Researcher: The target is a CopY family transcriptional regulator from Oscillospiraceae.

Target sequence: MAYIPLTKSEEKLMQFLWEQGKPLSASEIQALWKDNAWTKSYTRDIIRSLEEKGAIEFYNLERTGKNYGRRFRTVLTREEYFSQLAMRNGVTVTKMFQVETFAMVEKGNKQEMDDLIRELEGMIEEYRARDDDAE

Starting minibinder: MMTVEELEALGDRLLYEIAHGSPPRETIEALEELLEALREAREMWENGNPTPEEKAFIKAAIQVFFAVRHVYREARQ

Modelled complex:
């Protein structure tokens, strides 16, 4: 699937849609999304943008009295989006680190590998401290 | 044992989770998987004469770590 860049608002709506796991209209999104401060008009703008990008697609109509609401389902999965985003950023970063990686593999020693492991252990401990302090 | 493709996917997940401030519990789980991969790569390296598949795994593990560390350091700024 081609890369689909999302704005912050577009990503926020996609995360909501992935969580719900079913096709929704703008009205249904408005009703279900308790913390959302978006107007219905803004929600429709984001939906249109996502549809134009191919991240969501029309599924069916919601009937509400005399009016119809278009329901949309996700086409771009959470896994596809995160993989695409990370691959684009990672490919750029990874190309910059290819020389360092090669040097480490060819010229590194046991101590340097142990240093990488120790550094990663430190990162994990920092995240554990955040988890203990969180909410 | 994780494949190179699985390790690269893990790296992609970590880059996103760290850059966007995902919940710490999910990021911890992924970092622990990377840690296990680095420890396996260290063993392959210490044993010497790695197979081409083992060499690819070692390179991937180190490369993923460098990318993840970069994003981690950027996120802390």
């Amino acid at each position: 699937m081609a890369y689909i860049p999302l704005t912050k608002s577009e990503e926020k709506l996609m995360q909501f849609l992935w969580e719900q796991g079913k096709p929704l209209s703008a009205s249904e999104i408005q009703a279900l999304w308790k913390d959302n401060a978006w107007t219905k008009s803004y929600t429709r703008d984001i939906i249109r943008s996502l549809e134009e990008k191919g991240a969501i697609e029309f599924y069916n109509l919601e009937r509400t009295g005399k009016n119809y609401g278009r329901r949309f389902r996700t086409v771009l999965t959470r896994e596809e989006y995160f993989s695409q985003l990370a691959m684009r950023n990672g490919v750029t970063v990874t190309k910059m680190f290819q020389v360092e990686t090669f040097a480490m593999v060819e010229k590194g020693n046991k101590q340097e590998m142990d240093d990488l492991i120790r550094e990663l252990e430190g990162m994990i401990e920092e995240y554990r401290a955040r988890d203990d302090d969180a909410e | 044992m994780m494949t190179v493709e699985e390790l690269e996917a893990l790296g992609d997940r970590l880059l996103y989770e760290i850059a966007h401030g995902s919940p710490p519990r999910e990021t911890i789980e992924a970092l622990e998987e990377l840690l296990e991969a680095l420890r396996e790569a260290r063993e392959m390296w210490e044993n010497g004469n790695p197979t081409p598949e083992e060499k690819a795994f070692i390179k991937a593990a180190i490369q993923v770590f460098f990318a993840v560390r970069h994003v981690y350091r950027e996120a802390r700024q």

Modeller: Every structure and binding effect here is computed, not measured.

Researcher: The first variant mutates the binder with L15→A, L38→F, K59→L and Y72→W. L15 has no steady contact, L38 packs on target I117 and L120, and K59 on V105. Y72 lies against target M123 and Y127 and hydrogen-bonds to E126. Should I prioritize it?

Modeller: No, predicted binding falls, so the starting design remains our reference. F38 and L59 reach more target residues, but W72 loses the hydrogen bond, and binder Y16 leaves target F82 and L85. Those losses may outweigh the added packing.

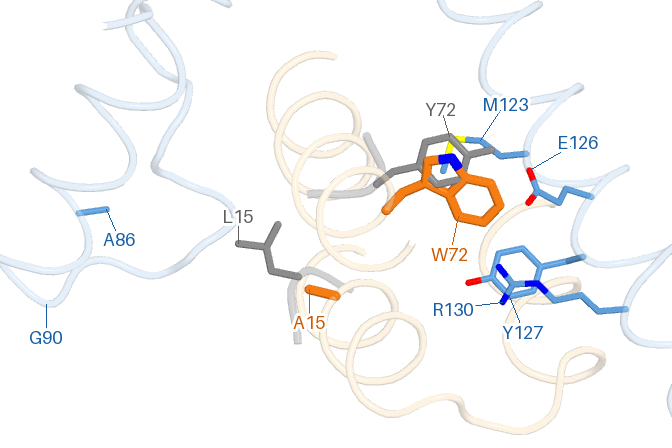
Y72→W and L15→A with target residues including M123, E126 and Y127, showing old side chains in gray, new ones in orange and the target in blue. Here and below, any dashes link polar atoms that lie close in one sampled model; the description keeps to bonds found in a majority of the models.

Researcher: Binder Y16 hydrogen-bonds to target E11 and Q15, Q63 to the backbone of T94, and F66 packs on F97, E100, T101 and L116. R25 has no steady partner. Are Y16→F, R25→N, Q63→M and F66→W expected to increase affinity?

Modeller: No, a decrease is expected. The pose shifts, F16 loses its contacts, and M63 and W66 only graze the target. Tryptophan may be too bulky here, though the missing hydrogen bonds could also matter.

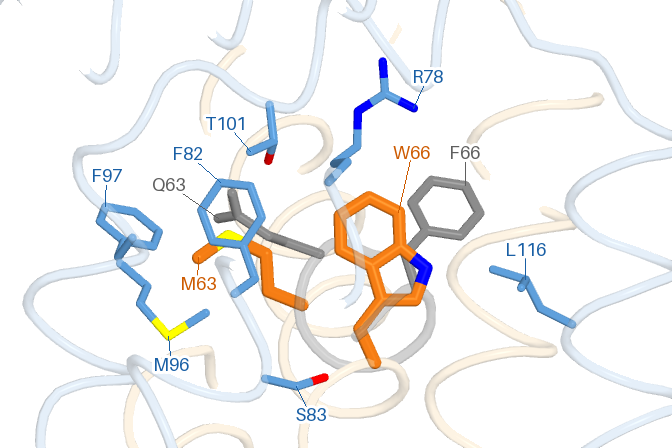
F66→W and Q63→M with target residues including F97, T101 and L116.

Researcher: Binder D12 touches target A86, P24 touches D131, and E46 forms a salt bridge with K110, while R13 has no lasting contact. With D12→Q, R13→Q, P24→K and E46→N, should we expect improvement?

Modeller: No, expect no meaningful change. Q12 meets target V93 and K24 hydrogen-bonds to the backbone of R130. N46 gives up the salt bridge, which therefore seems dispensable or compensated.

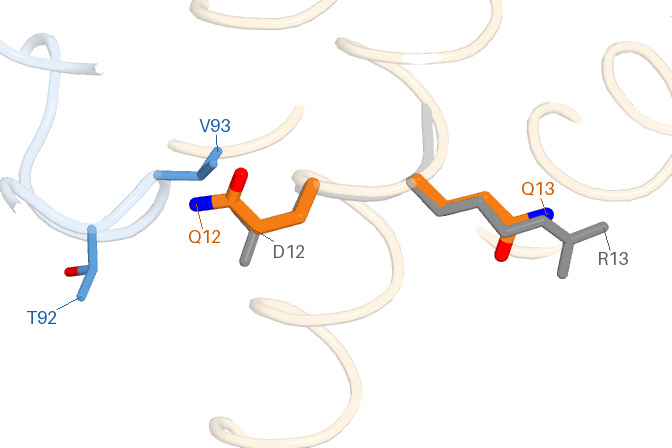
D12→Q and R13→Q near target T92 and V93, with the old binder laid onto the new pose.

Researcher: Are L15→V, I18→V, K59→P and Q63→D bad news for predicted binding? Binder L15 and I18 touch little, K59 rests on target V105, and Q63 on T94 and T101.

Modeller: Neither good nor bad. V15 reaches target V93, D63 hydrogen-bonds to T101, and P59 makes only faint contact. Small gains and losses may cancel.

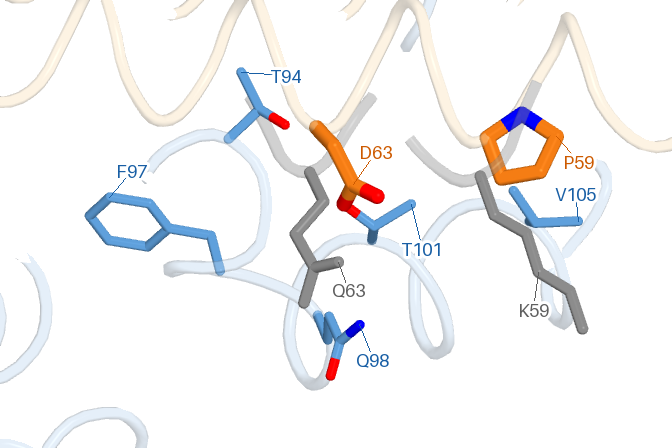
Q63→D and K59→P with target T94, F97, Q98, T101 and V105.

Researcher: Binder W45 covers target M104, M113 and loop residues G108 and N109, while R76 pairs with E126. Is the variant with W45→M and R76→N a predicted improvement?

Modeller: No, it is on par. M45 keeps those contacts except M104, and N76 trades the salt bridge for a hydrogen bond to target R130. A flexible hydrophobic chain apparently suffices beside the loop.

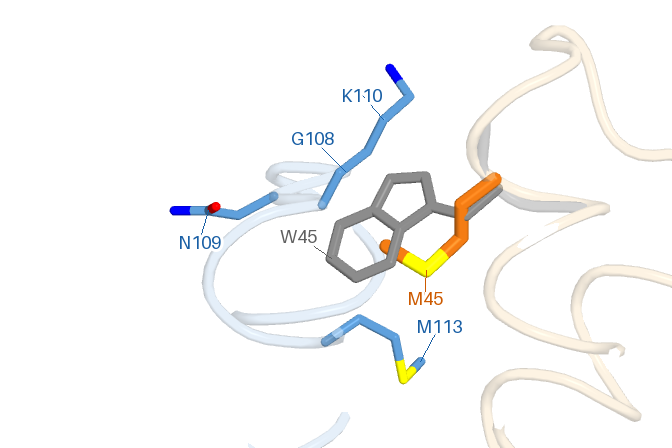
W45→M by target G108, N109, K110 and M113, with the old binder laid onto the new pose.

Researcher: Evaluate Y16→F, L31→H, R42→H and I58→V. Binder Y16 hydrogen-bonds to target E11 and Q15, L31 packs on L120, I124 and Y127, and R42 pairs with D114. I58 has no steady contact.

Modeller: A worse binder, by prediction. H31 loses target L120, H42 swaps the salt bridge for a hydrogen bond, and F16 only brushes M87. Polar histidine probably suits the hydrophobic patch poorly, but Y16→F also appears in an earlier decline.

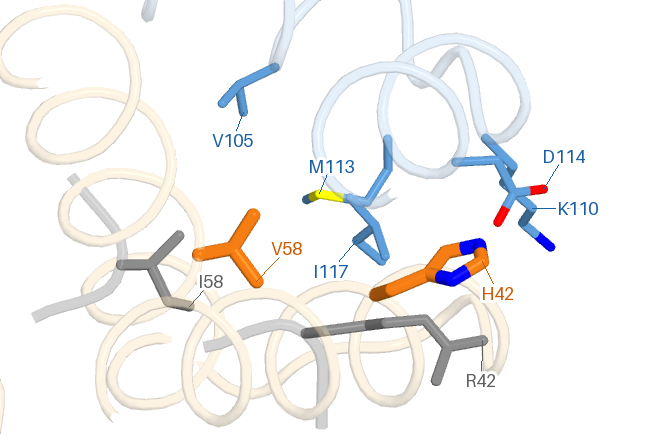
R42→H and I58→V with target V105, K110, M113, D114 and I117.

Researcher: Should I prioritize D12→E, T27→I, Q63→N and A67→H? The original binder residues touch target A86, Y127, T94 with T101, and V93, respectively.

Modeller: There is no particular reason to, as predicted binding is about unchanged. I27 keeps target Y127, and H67 packs on F97 and hydrogen-bonds to T94. E12 and N63 touch little, perhaps offsetting that gain.

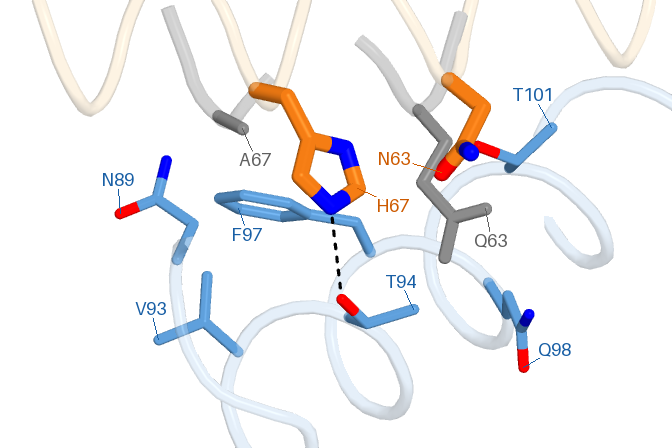
Q63→N and A67→H with target residues including V93, T94, F97 and Q98.

Researcher: Are W45→L, K59→R, Q63→F and A67→Q expected to raise affinity? Binder W45 lies against the target loop, and the other three along the helix from V93 to V105.

Modeller: No real change is expected. F63 and Q67 both reach target F97, and R59 adds T101, but L45 retains only M113. Better helix coverage may balance leaving the loop.

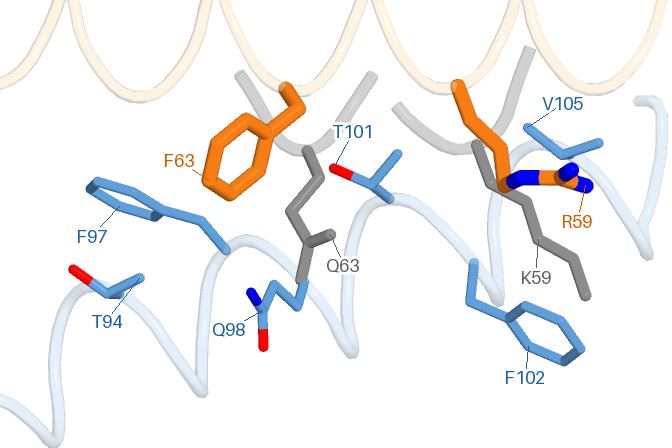
Q63→F and K59→R with target residues including T94, F97, Q98, T101 and V105.

Researcher: Binder H70 packs on target F97, and W45 on the loop, M104 and M113. If we introduce W45→M and H70→Q, should we expect improvement?

Modeller: No, expect much the same binding. M45 again sits against the target loop, now including K110. Q70 scarcely reaches F97, suggesting that a ring at binder position 70 is not essential.

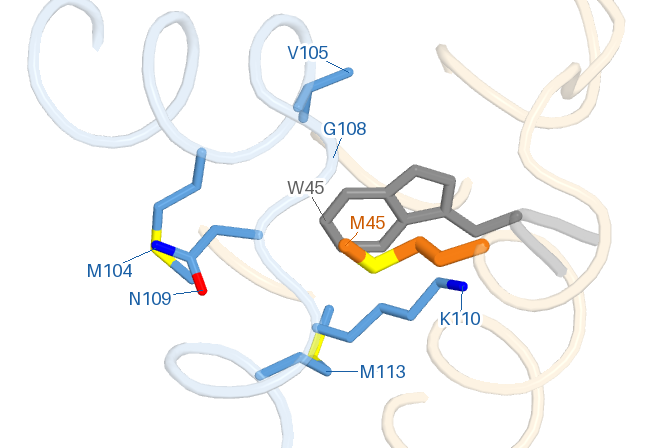
W45→M with target M104, V105, G108, N109, K110 and M113.

Researcher: Are H20→N, W45→M, I58→M and R76→N bad news for predicted binding? Binder H20 grazes target E11 and L85, I58 has no steady partner, W45 covers the loop and R76 pairs with E126.

Modeller: No, they are good news, and this becomes the reference. M45 and N76 sit much as before, N20 has no steady contact, and M58 reaches target V105. Since W45→M with R76→N is neutral, the other two mutations probably make the difference. Methionine's longer reach is a plausible reason, though not isolated.

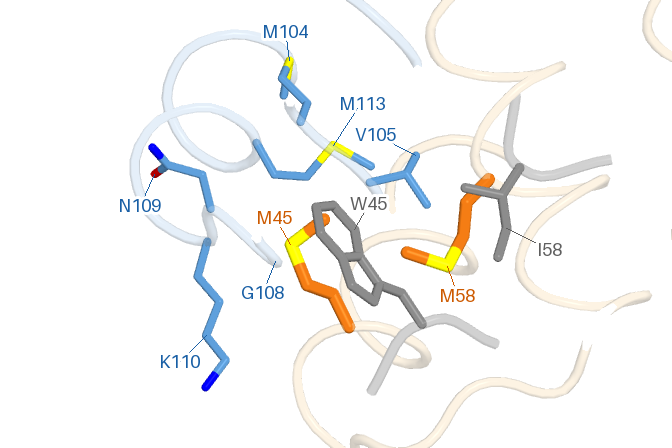
W45→M and I58→M with target residues including V105, G108, N109 and M113.

Researcher: Binder R39 forms a salt bridge with target E121, and I62 packs on T101, M104 and M113. Are R39→W and I62→F a predicted improvement over the new reference?

Modeller: No, they are level with it. W39 exchanges the salt bridge for packing on target I117, and F62 adds V105 and L116. There seems to be room for the rings, without net benefit.

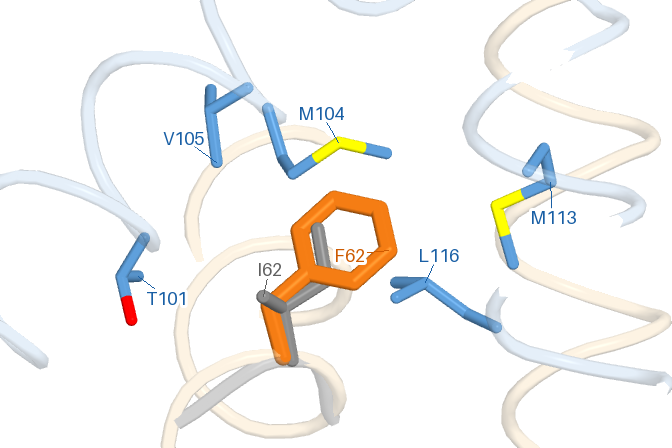
I62→F with target T101, M104, V105, M113 and L116, with the old binder laid onto the new pose.

Researcher: Evaluate L31→R and A41→E. Binder L31 sits against target L120, I124 and Y127, and A41 lightly touches M113.

Modeller: A far worse binder in the prediction, with no reliable pose from which to read contacts. Both mutations put a charge where the reference faces hydrophobic residues, which is probably costly. Either or both could be responsible.

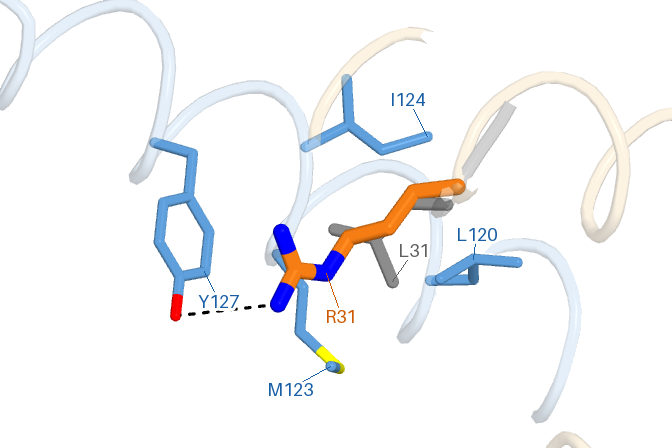
L31→R with target L120, M123, I124 and Y127.

Researcher: Binder Q63 now packs on target T94, Q98 and T101, and A67 on V93. Should I prioritize Q63→L with A67→H?

Modeller: Yes, predicted binding rises, and this becomes the reference. L63 packs on target F97 and Q98, while H67 packs on F97 and hydrogen-bonds to T94. H67 makes the same contacts in the earlier neutral variant with N63, so it may need a hydrophobic neighbor, although other residues differ too.

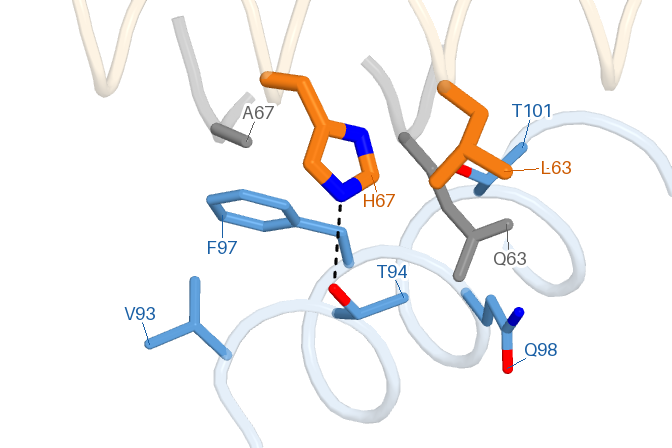
Q63→L and A67→H with target V93, T94, F97, Q98 and T101.

Researcher: Binder P24 touches target R130 and D131, while E32 packs on I124 and pairs with R128. Are P24→N and E32→A expected to increase affinity?

Modeller: No, it is expected to hold steady. N24 loses its contacts and A32 only skims target I124, so these interactions seem to contribute little.

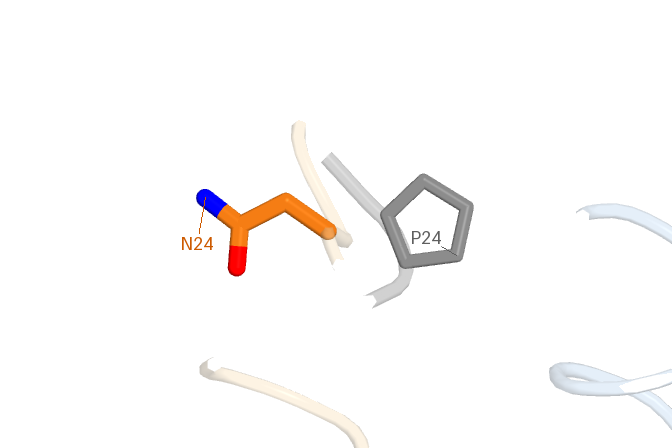
P24→N, with the old binder laid onto the new pose and no target residue near enough to draw.

Researcher: Binder A41 grazes target M113, and R69 packs against E119 in a salt bridge. With A41→L and R69→S, should we expect improvement?

Modeller: No, expect a large decline. L41 packs on target M113 and S69 still hydrogen-bonds to E119, so the contacts hardly explain its size. The lost charge pair may matter, or position 41 may need to stay small, which would also fit the variant containing A41→E.

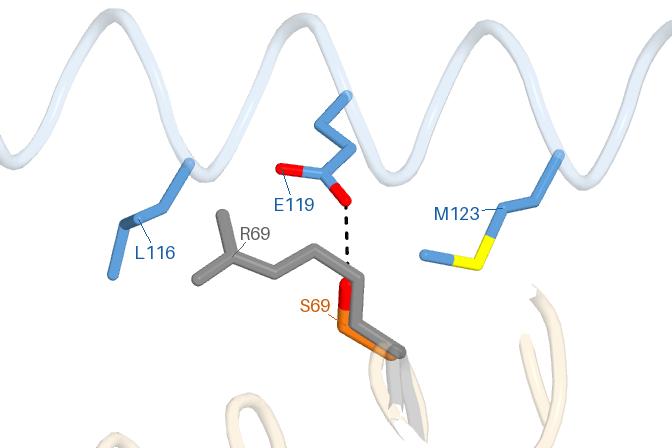
R69→S with target L116, E119 and M123.

Researcher: Are I28→V and F65→I bad news for predicted binding? Binder I28 packs on target Y127 and R128, and F65 on L116 and L120.

Modeller: Neither good nor bad. Both smaller side chains keep the same partners, suggesting that hydrophobic character matters more here than exact size.

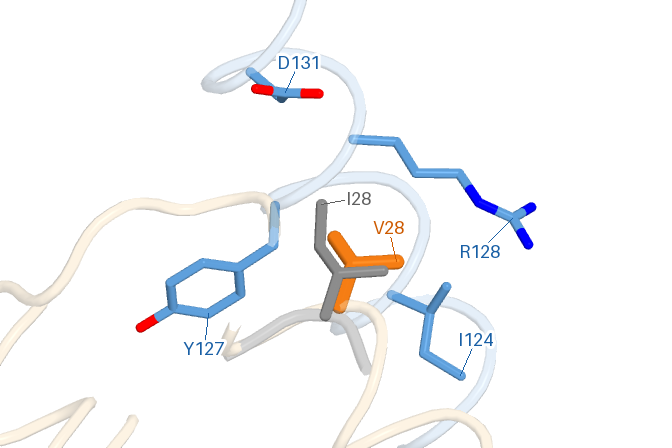
I28→V with target I124, Y127, R128 and D131.

Researcher: Which design is best overall, and what does this target want?

Modeller: The last reference, carrying H20→N, W45→M, I58→M, Q63→L, A67→H and R76→N, is predicted to bind far better than the start, with a confident interface.

Final sequence: MMTVEELEALGDRLLYEIANGSPPRETIEALEELLEALREAREMMENGNPTPEEKAFMKAAILVFFHVRHVYREANQ

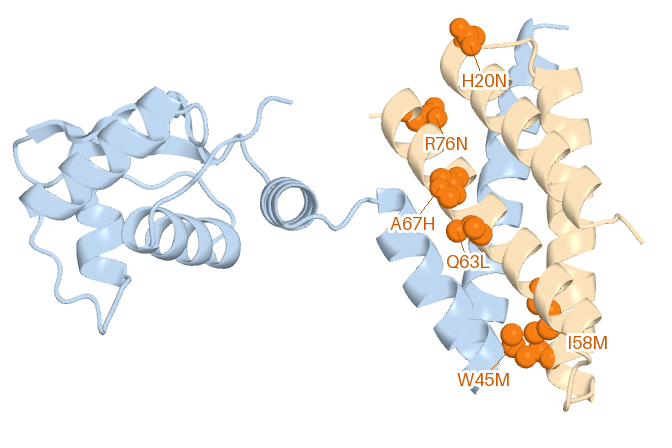
The final complex, with the target pale blue, the binder pale orange and side chains differing from the start as orange spheres.

The predictions favor a hydrophobic face on the binder's second and third helices. Binder L31, L35, L38, I62, F65 and F66 cover target M104, M113, L116, I117, L120 and I124. They also favor methionine at binder position 58 against target V105, and L63 with H67 against F97, with a hydrogen bond to T94. Either tryptophan or methionine suits position 45 beside the loop.

Among polar contacts, they favor keeping binder R42 with target D114, R69 with E119, and Y72 with E126. The salt bridges from binder positions 32, 39, 46 and 76 appear more replaceable. Avoid polar or charged residues at 31, anything larger than alanine at 41, tryptophan at 66 and phenylalanine at 16, remembering that each caution rests on variants with several mutations.